Q: The target is a DnaB-like N-terminal domain-containing protein from Alphaproteobacteria.

Target sequence: MCNALSPEKAVIWSVLHGLEPAGPLSADHFTLPAYRVWFACAQALRDGGEAVREDTMIRALRDAGHHPGRAELRSLKRLLGNPPPPRIRGNAGLLAQALLDRHAGRRMHIERLIN

Starting nanobody, numbered sequentially like the target: QVQLVESGGGLVQAGDSLRLSCAASGRTSSVFVMAWFRQAPGKEREFVAAINLVLGSTYYADSVRGRFTISKDNAKNTVNLRMNSLKSEDTAIYYCAAGRRIDTDLIYLPSFYVYWGQGTQVTVSS

Backbone model:
């Protein structure tokens, strides 16, 4: 389970590598605070015409007022330094849609189960 | 390039509430902070409130703390200022401003902000 790939991790990994900077996706679609900040910073860099790299991300994180600890930096550096595997690259759009669906909730499905 | 448009100003009585809105458009993902400033006739533009658009933290001038609330609406790409318990000294032109970074030492300075709206008048009669 520790190695299980979540939709959030798969999507942020793809975003860091420019593989699916989804149009309707926003930082609010991530539940993990670090991923929200990483998304916002990567989007800002890309919109400004800068590459998303370790050094540019660290600067963007600082500019956003975020001061990551050692473990967070290590995780970010690992994802930046390794391209997403083919199963993520080929499915980035579907994985992003999963985050959008989760954010919108499944209210009608839950109502059926409760009632 | 980011464009900011304020709305919601007007004439109200002391004690009333009012909500200002600032709609941002253009390359807004590079904006990390939005703020409200105000300028009364004959006075310098002064800081009112700011919000870190990434982390959600908020900042207020002492003169408005407890009465004003700044918030963001990501769905509409807007920042709001709800002003409660208005006083005649709150009369001013209110400006929306946006910046490309957060610096808690500089957040209250007008020169820190890159983009500015045209302003909206708030008049509080006694």
């Amino acid at each position: 389970m520790c190695n299980a790939l979540s939709p959030e991790k798969a999507v942020i990994w793809s975003v860091l590598h420019g593989l699916e900077p989804a149009g309707p996706l926003s930082a609010d679609h991530f539940t993990l605070p670090a991923y929200r900040v990483w998304f916002a910073c990567a989007q800002a860099l890309r919109d400004g015409g800068e590459a998303v790299r370790e050094d540019t991300m660290i600067r963007a994180l600082r500019d956003a007022g975020h001061h990551p600890g050692r473990a967070e930096l290590r995780s970010l550096k690992r994802l930046l330094g390794n391209p997403p595997p083919p199963r993520i690259r080929g499915n980035a759009g579907l994985l992003a849609q999963a985050l959008l669906d989760r954010h919108a909730g499944r209210r009608m499905h839950i109502e059926r189960l409760i009632n | 390039q980011v464009q900011l448009v304020e709305s919601g100003g007007g004439l109200v009585q002391a004690g009333d509430s009012l909500r200002l809105s600032c709609a941002a458009s253009g390359r807004t993902s590079s904006v990390f902070v939005m703020a409200w400033f105000r300028q009364a006739p004959g006075k310098e533009r002064e800081f009112v409130a700011a919000i870190n658009l990434v982390l959600g933290s908020t900042y207020y001038a002492d003169s408005v703390r407890g009465r004003f609330t700044i918030s963001k609406d990501n769905a509409k790409n807007t920042v709001n200022l709800r002003m409660n318990s208005l006083k005649s000294e709150d009369t001013a032109i209110y400006y929306c401003a946006a910046g490309r970074r957060i610096d808690t030492d500089l957040i209250y300075l007008p020169s820190f902000y890159v983009y500015w709206g045209q302003g909206t008048q708030v008049t509080v009669s006694s």

Every structure and binding effect here is computed, not measured.

What does F32K+N52A+L55F+I102L do? Binder F32 rests on target A44, D63 and A64, N52 hydrogen-bonds to A64's backbone, and L55 touches G65. I102 contacts A64 and G65 and pairs backbones with D63.

A: This step is predicted to be strongly deleterious. No reliable pose emerges, perhaps because four neighboring contacts are disturbed at once.

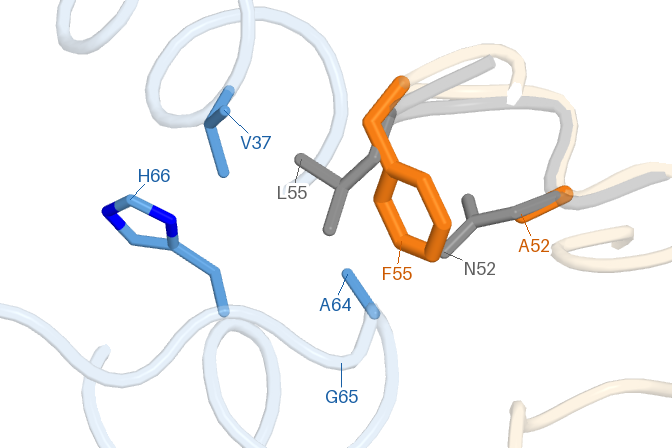
L55F and N52A on the earlier pose near target V37, A64, G65 and H66, with old side chains gray, new ones orange and target residues blue. These views use one predicted model apiece and draw its polar contacts as dashes; the description keeps to bonds found in a majority of the models.

Q: What about R27G+R101G? R27 in CDR1 hydrogen-bonds to target D47's backbone, and R101 in CDR3 lies against D63.

A: The prediction is strongly deleterious, with the binder's placement uncertain. Two positive charges beside target aspartates disappear, and glycine may also loosen the loops.

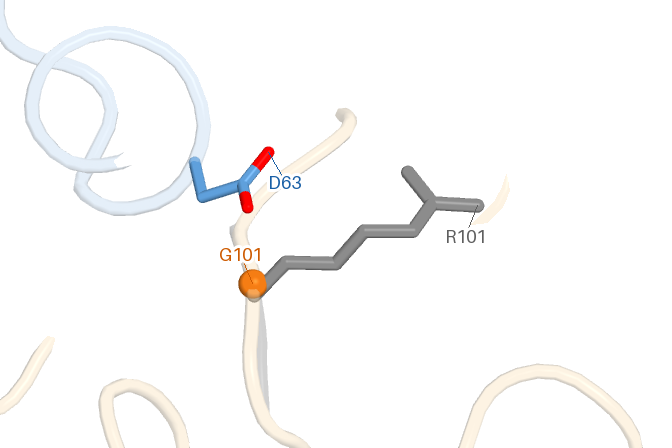
R101G beside target D63.

Q: And S29Q+N52T? S29 in CDR1 touches target Q43 and hydrogen-bonds to D47, while N52 in CDR2 bonds to A64.

A: Together they are predicted to be highly deleterious. The pose is unresolved; the altered side chains may not suit those hydrogen bonds.

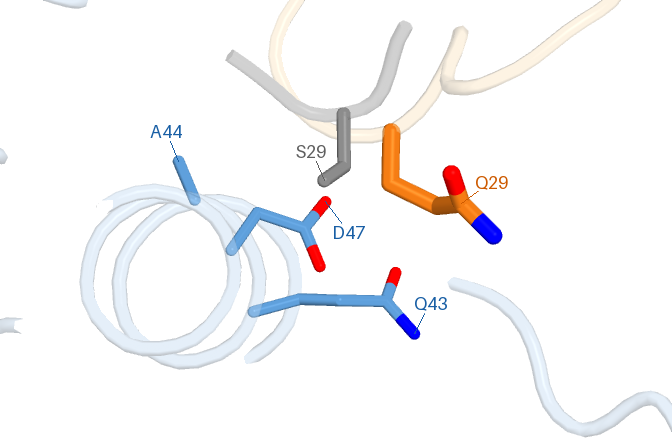
S29Q near target Q43, A44 and D47.

Q: How does S29K+R100L+L106Y+L109R fare? S29 meets target Q43 and D47. In CDR3, R100 grazes D63, while L106 and L109 make no lasting contact.

A: It is predicted to be beneficial and becomes the incumbent. K29 lies against Q43 and D47 without serine's hydrogen bond, and binder R27 now leans on D47. The CDR3 edits add no contacts. Lysine plausibly suits the acidic patch, though its effect is not isolated.

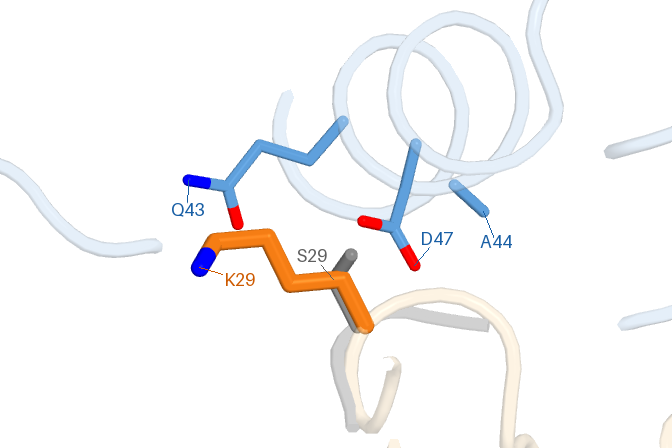
S29K near target Q43, A44 and D47.

Q: What of F32N+L55T? F32 in CDR1 covers target A44, D63 and A64, and L55 in CDR2 meets G65.

A: A strongly deleterious effect is predicted, without a dependable pose. Smaller, polar side chains probably cover this largely nonpolar surface poorly.

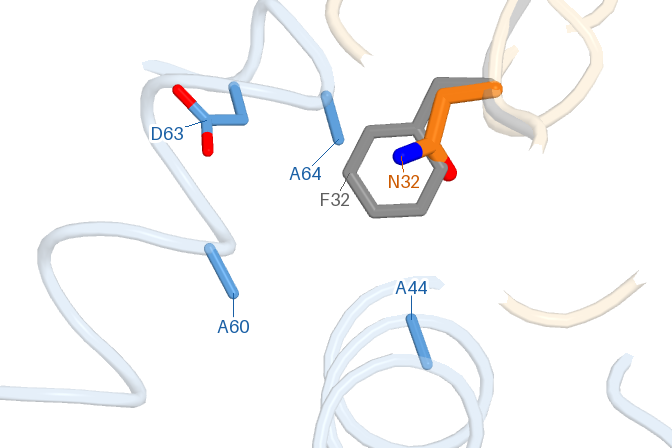
F32N on the earlier pose near target A44, A60, D63 and A64.

Q: And N52G+V54A, both in CDR2? N52 bonds to target A64, and V54 nestles against V37, A40 and A64.

A: This pair is predicted to be severely deleterious. G52 loses contact, and A54 keeps only V37 while adding a backbone hydrogen bond to R36. Binder R27 gains a salt bridge with D47, F32 reaches A40 and L55 reaches P33, but these apparently cannot offset the trimmed side chains.

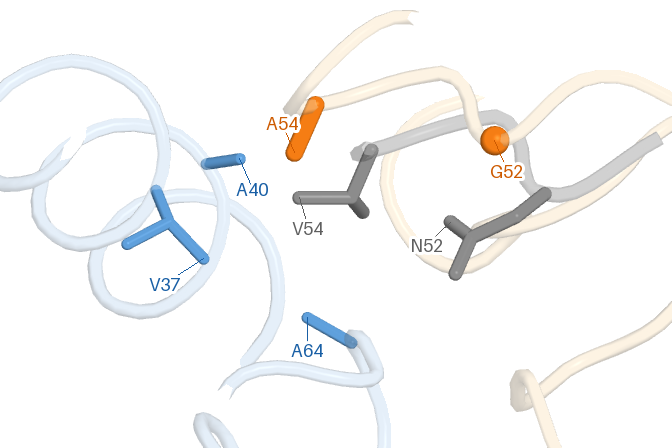
V54A and N52G near target V37, A40 and A64.

Q: What happens with K29S+V31L+L53K+G99L? K29 touches target Q43 and D47; the others have no stable contact.

A: The step is predicted to be strongly deleterious, and no trustworthy pose results. Serine at 29 is compatible with the starting pose, so the other edits may be distorting the loops.

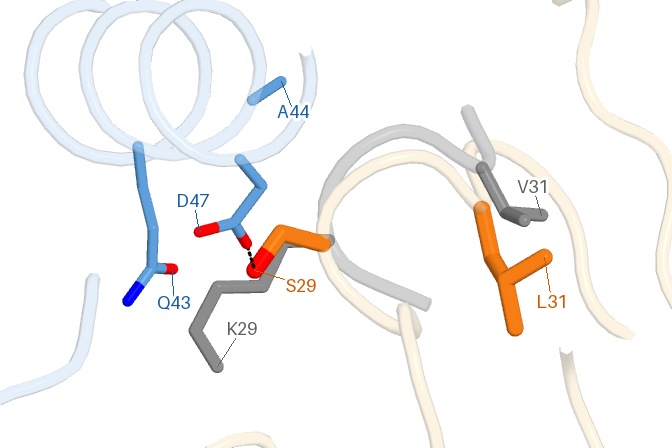
K29S and V31L near target Q43, A44 and D47.

Q: How about F32Y+R101H? Both original residues touch target D63, and F32 also covers A44 and A64.

A: Though modest chemically, the change is predicted to be highly deleterious. The pose is uncertain. Tyrosine's hydroxyl may fit poorly, or histidine may lack the reach and charge to suit D63.

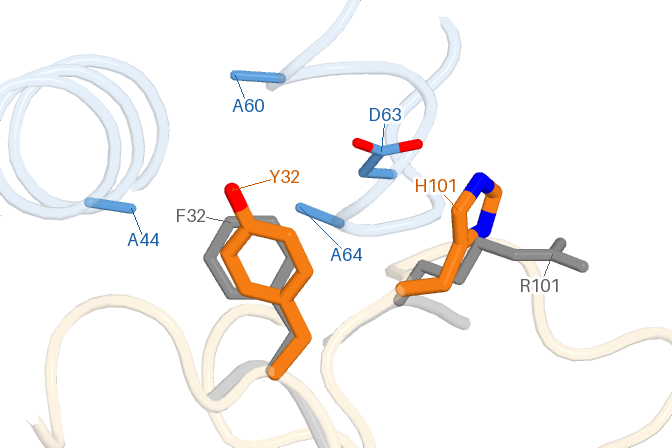
F32Y and R101H on the earlier pose near target A44, A60, D63 and A64.

Q: And F32R+V54W? F32 sits on target A44, D63 and A64, and V54 on V37, A40 and A64.

A: These edits are predicted to be strongly deleterious, leaving no credible pose. Charge over the alanines or crowding by tryptophan could be responsible.

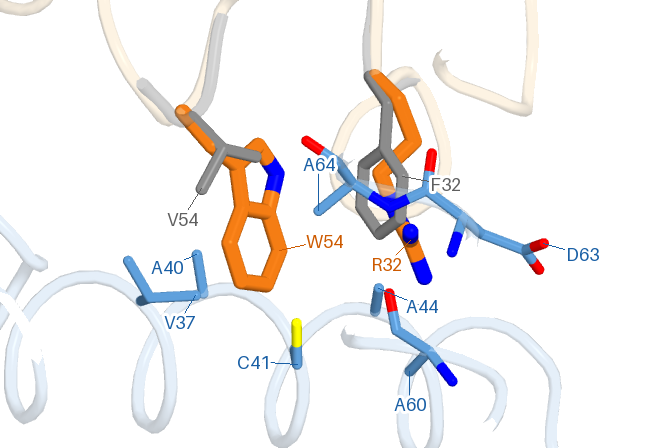
F32R and V54W on the earlier pose near target V37, A40, C41, A44, A60, D63 and A64.

Q: What does S57D+L100R do? S57 in CDR2 has no steady contact, and L100 in CDR3 brushes target D63.

A: It is predicted to be strongly beneficial, giving a new incumbent. D57 stays clear of the target and the restored R100 only brushes D63, so contacts do not explain the gain. Long-range attraction to D63 is one possibility.

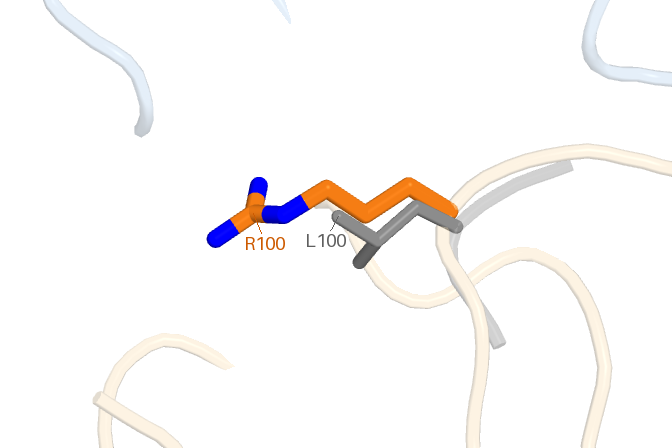
L100R, with no target residue close enough to draw.

Q: What about L55A+R100G+R101T+I102L? L55 touches target G65 and H66, R100 grazes D63 and R101 rests on it. I102 pairs backbones with D63 and contacts A64 and G65.

A: The predicted effect is severely deleterious, with no convincing placement. Losing two arginines while reshaping the contacts around G65 probably undermines this side of the interface.

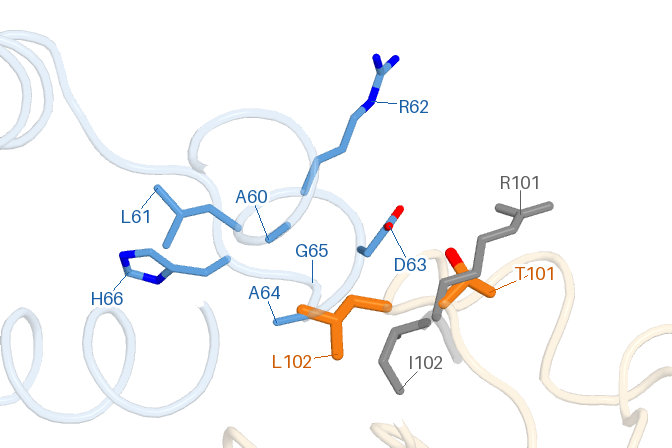
I102L and R101T on the earlier pose near target A60 through H66.

Q: And R27Q+N52Q+R101A+I102L? R27 meets target D47, N52 bonds to A64, R101 meets D63, and I102 lies along D63 to G65.

A: This combination is predicted to be strongly deleterious. The pose shifts: Q27 barely reaches D47, Q52 loses contact, A101 skims A64, and L102 pairs backbones with A64. Binder F32 leaves D63 and V54 trades A64 for R36, while L55 gains P33 and K72 forms a salt bridge with D28. Removing charge near both D47 and D63 may outweigh those gains.

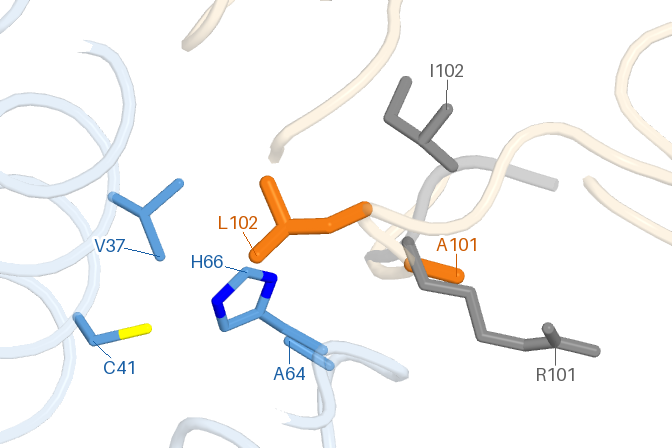
I102L and R101A near target V37, C41, A64 and H66, with the old binder laid onto the new pose.

Q: How does R27Y+F32M fare? R27 touches target D47, and F32 contacts C41, A44, D63 and A64.

A: Predictions make it highly deleterious, with the pose undetermined. Tyrosine lacks arginine's charge, and flexible methionine may not replace a flat ring.

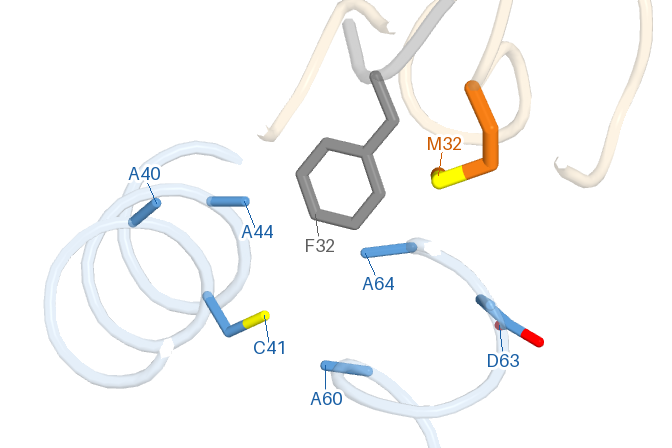
F32M near target A40, C41, A44, A60, D63 and A64.

Q: What of R100L+F112Y in CDR3? R100 skims target D63, and F112 has no persistent contact.

A: The pair is predicted to be strongly deleterious. Neither new residue holds a contact, although binder S30 gains a hydrogen bond to D47. Together with the gain accompanying L100R, this hints that arginine is preferable, but R100L also appears in a beneficial step and never alone.

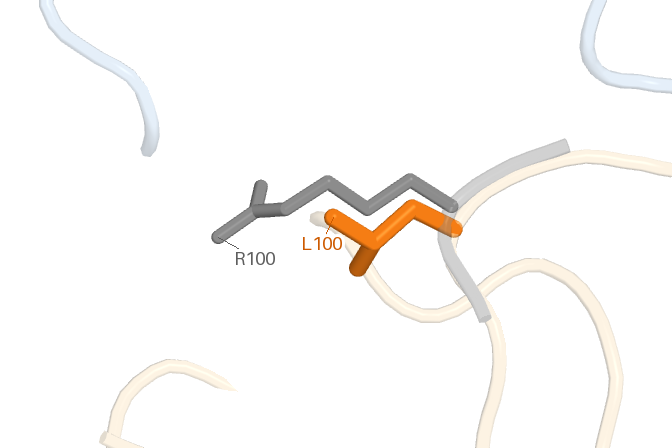
R100L, with no target residue within drawing range.

Q: And S30F+F32L in CDR1? S30 touches target A44, and F32 covers C41, A44, D63 and A64.

A: It is predicted to be severely deleterious, and the pose cannot be trusted. A ring at 30 may crowd the helix, while leucine at 32 may cover too little.

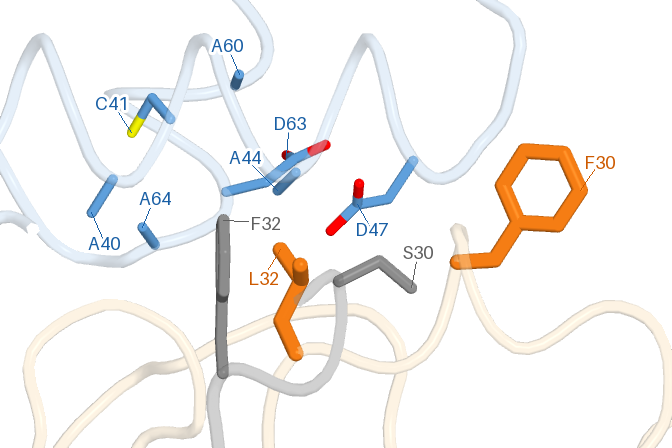
F32L and S30F near target A40, C41, A44, D47, A60, D63 and A64.

Q: What does V33T+D57S do? Neither V33 in CDR1 nor D57 in CDR2 contacts the target steadily.

A: This step is predicted to be beneficial and replaces the incumbent. Neither new residue makes steady contact, yet the pose shifts. Binder F32 trades D63 for A40, N52 loses its bond to A64, and V54 leaves A64 to lie against R36 with a backbone hydrogen bond. The effect is presumably indirect, and D57 appears dispensable.

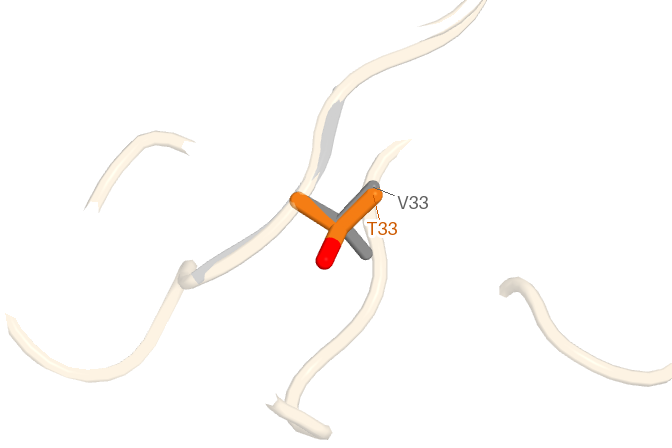
V33T with the old binder laid onto the new pose and no target residue near enough to draw.

Q: Which design is best overall?

A: That incumbent, which carries S29K+V33T+L106Y+L109R relative to the start. It is predicted to be far better, with a confidently modelled interface.

Its sequence: QVQLVESGGGLVQAGDSLRLSCAASGRTKSVFTMAWFRQAPGKEREFVAAINLVLGSTYYADSVRGRFTISKDNAKNTVNLRMNSLKSEDTAIYYCAAGRRIDTDYIYRPSFYVYWGQGTQVTVSS

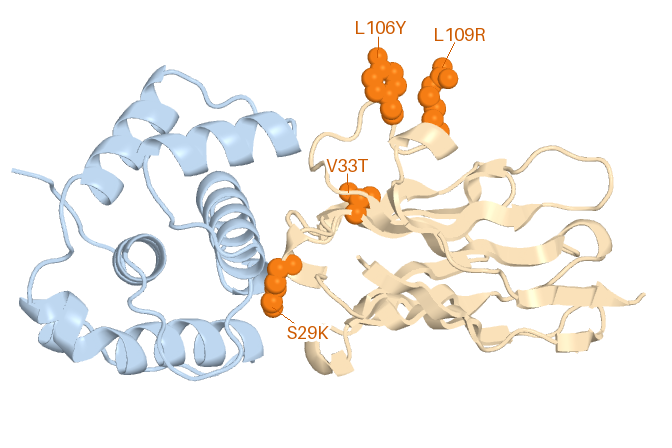
The final complex, target pale blue and binder pale orange, with side chains differing from the start as orange spheres.

Q: What does this target want from a binder?

A: The predictions favor nonpolar cover for its small helical residues: binder F32 over A40, A44 and A64, V54 against R36, V37 and A40, L55 on P33 and R36, and I102 on V37 and A64. Backbone hydrogen bonds join V54 and L55 to R36, and I102 to A64.

Around that core, they favor positive or polar partners for the aspartates: binder R27 and K29 at D47, and framework K72 and N74 at D28. In CDR3, R101 rests on A64, D103 touches G65, and R100 seems worth keeping.

Avoid replacing F32, resizing V54 or removing R27 or R101, since every step that does so is predicted to be strongly deleterious. These edits always come with others, so their individual costs remain uncertain.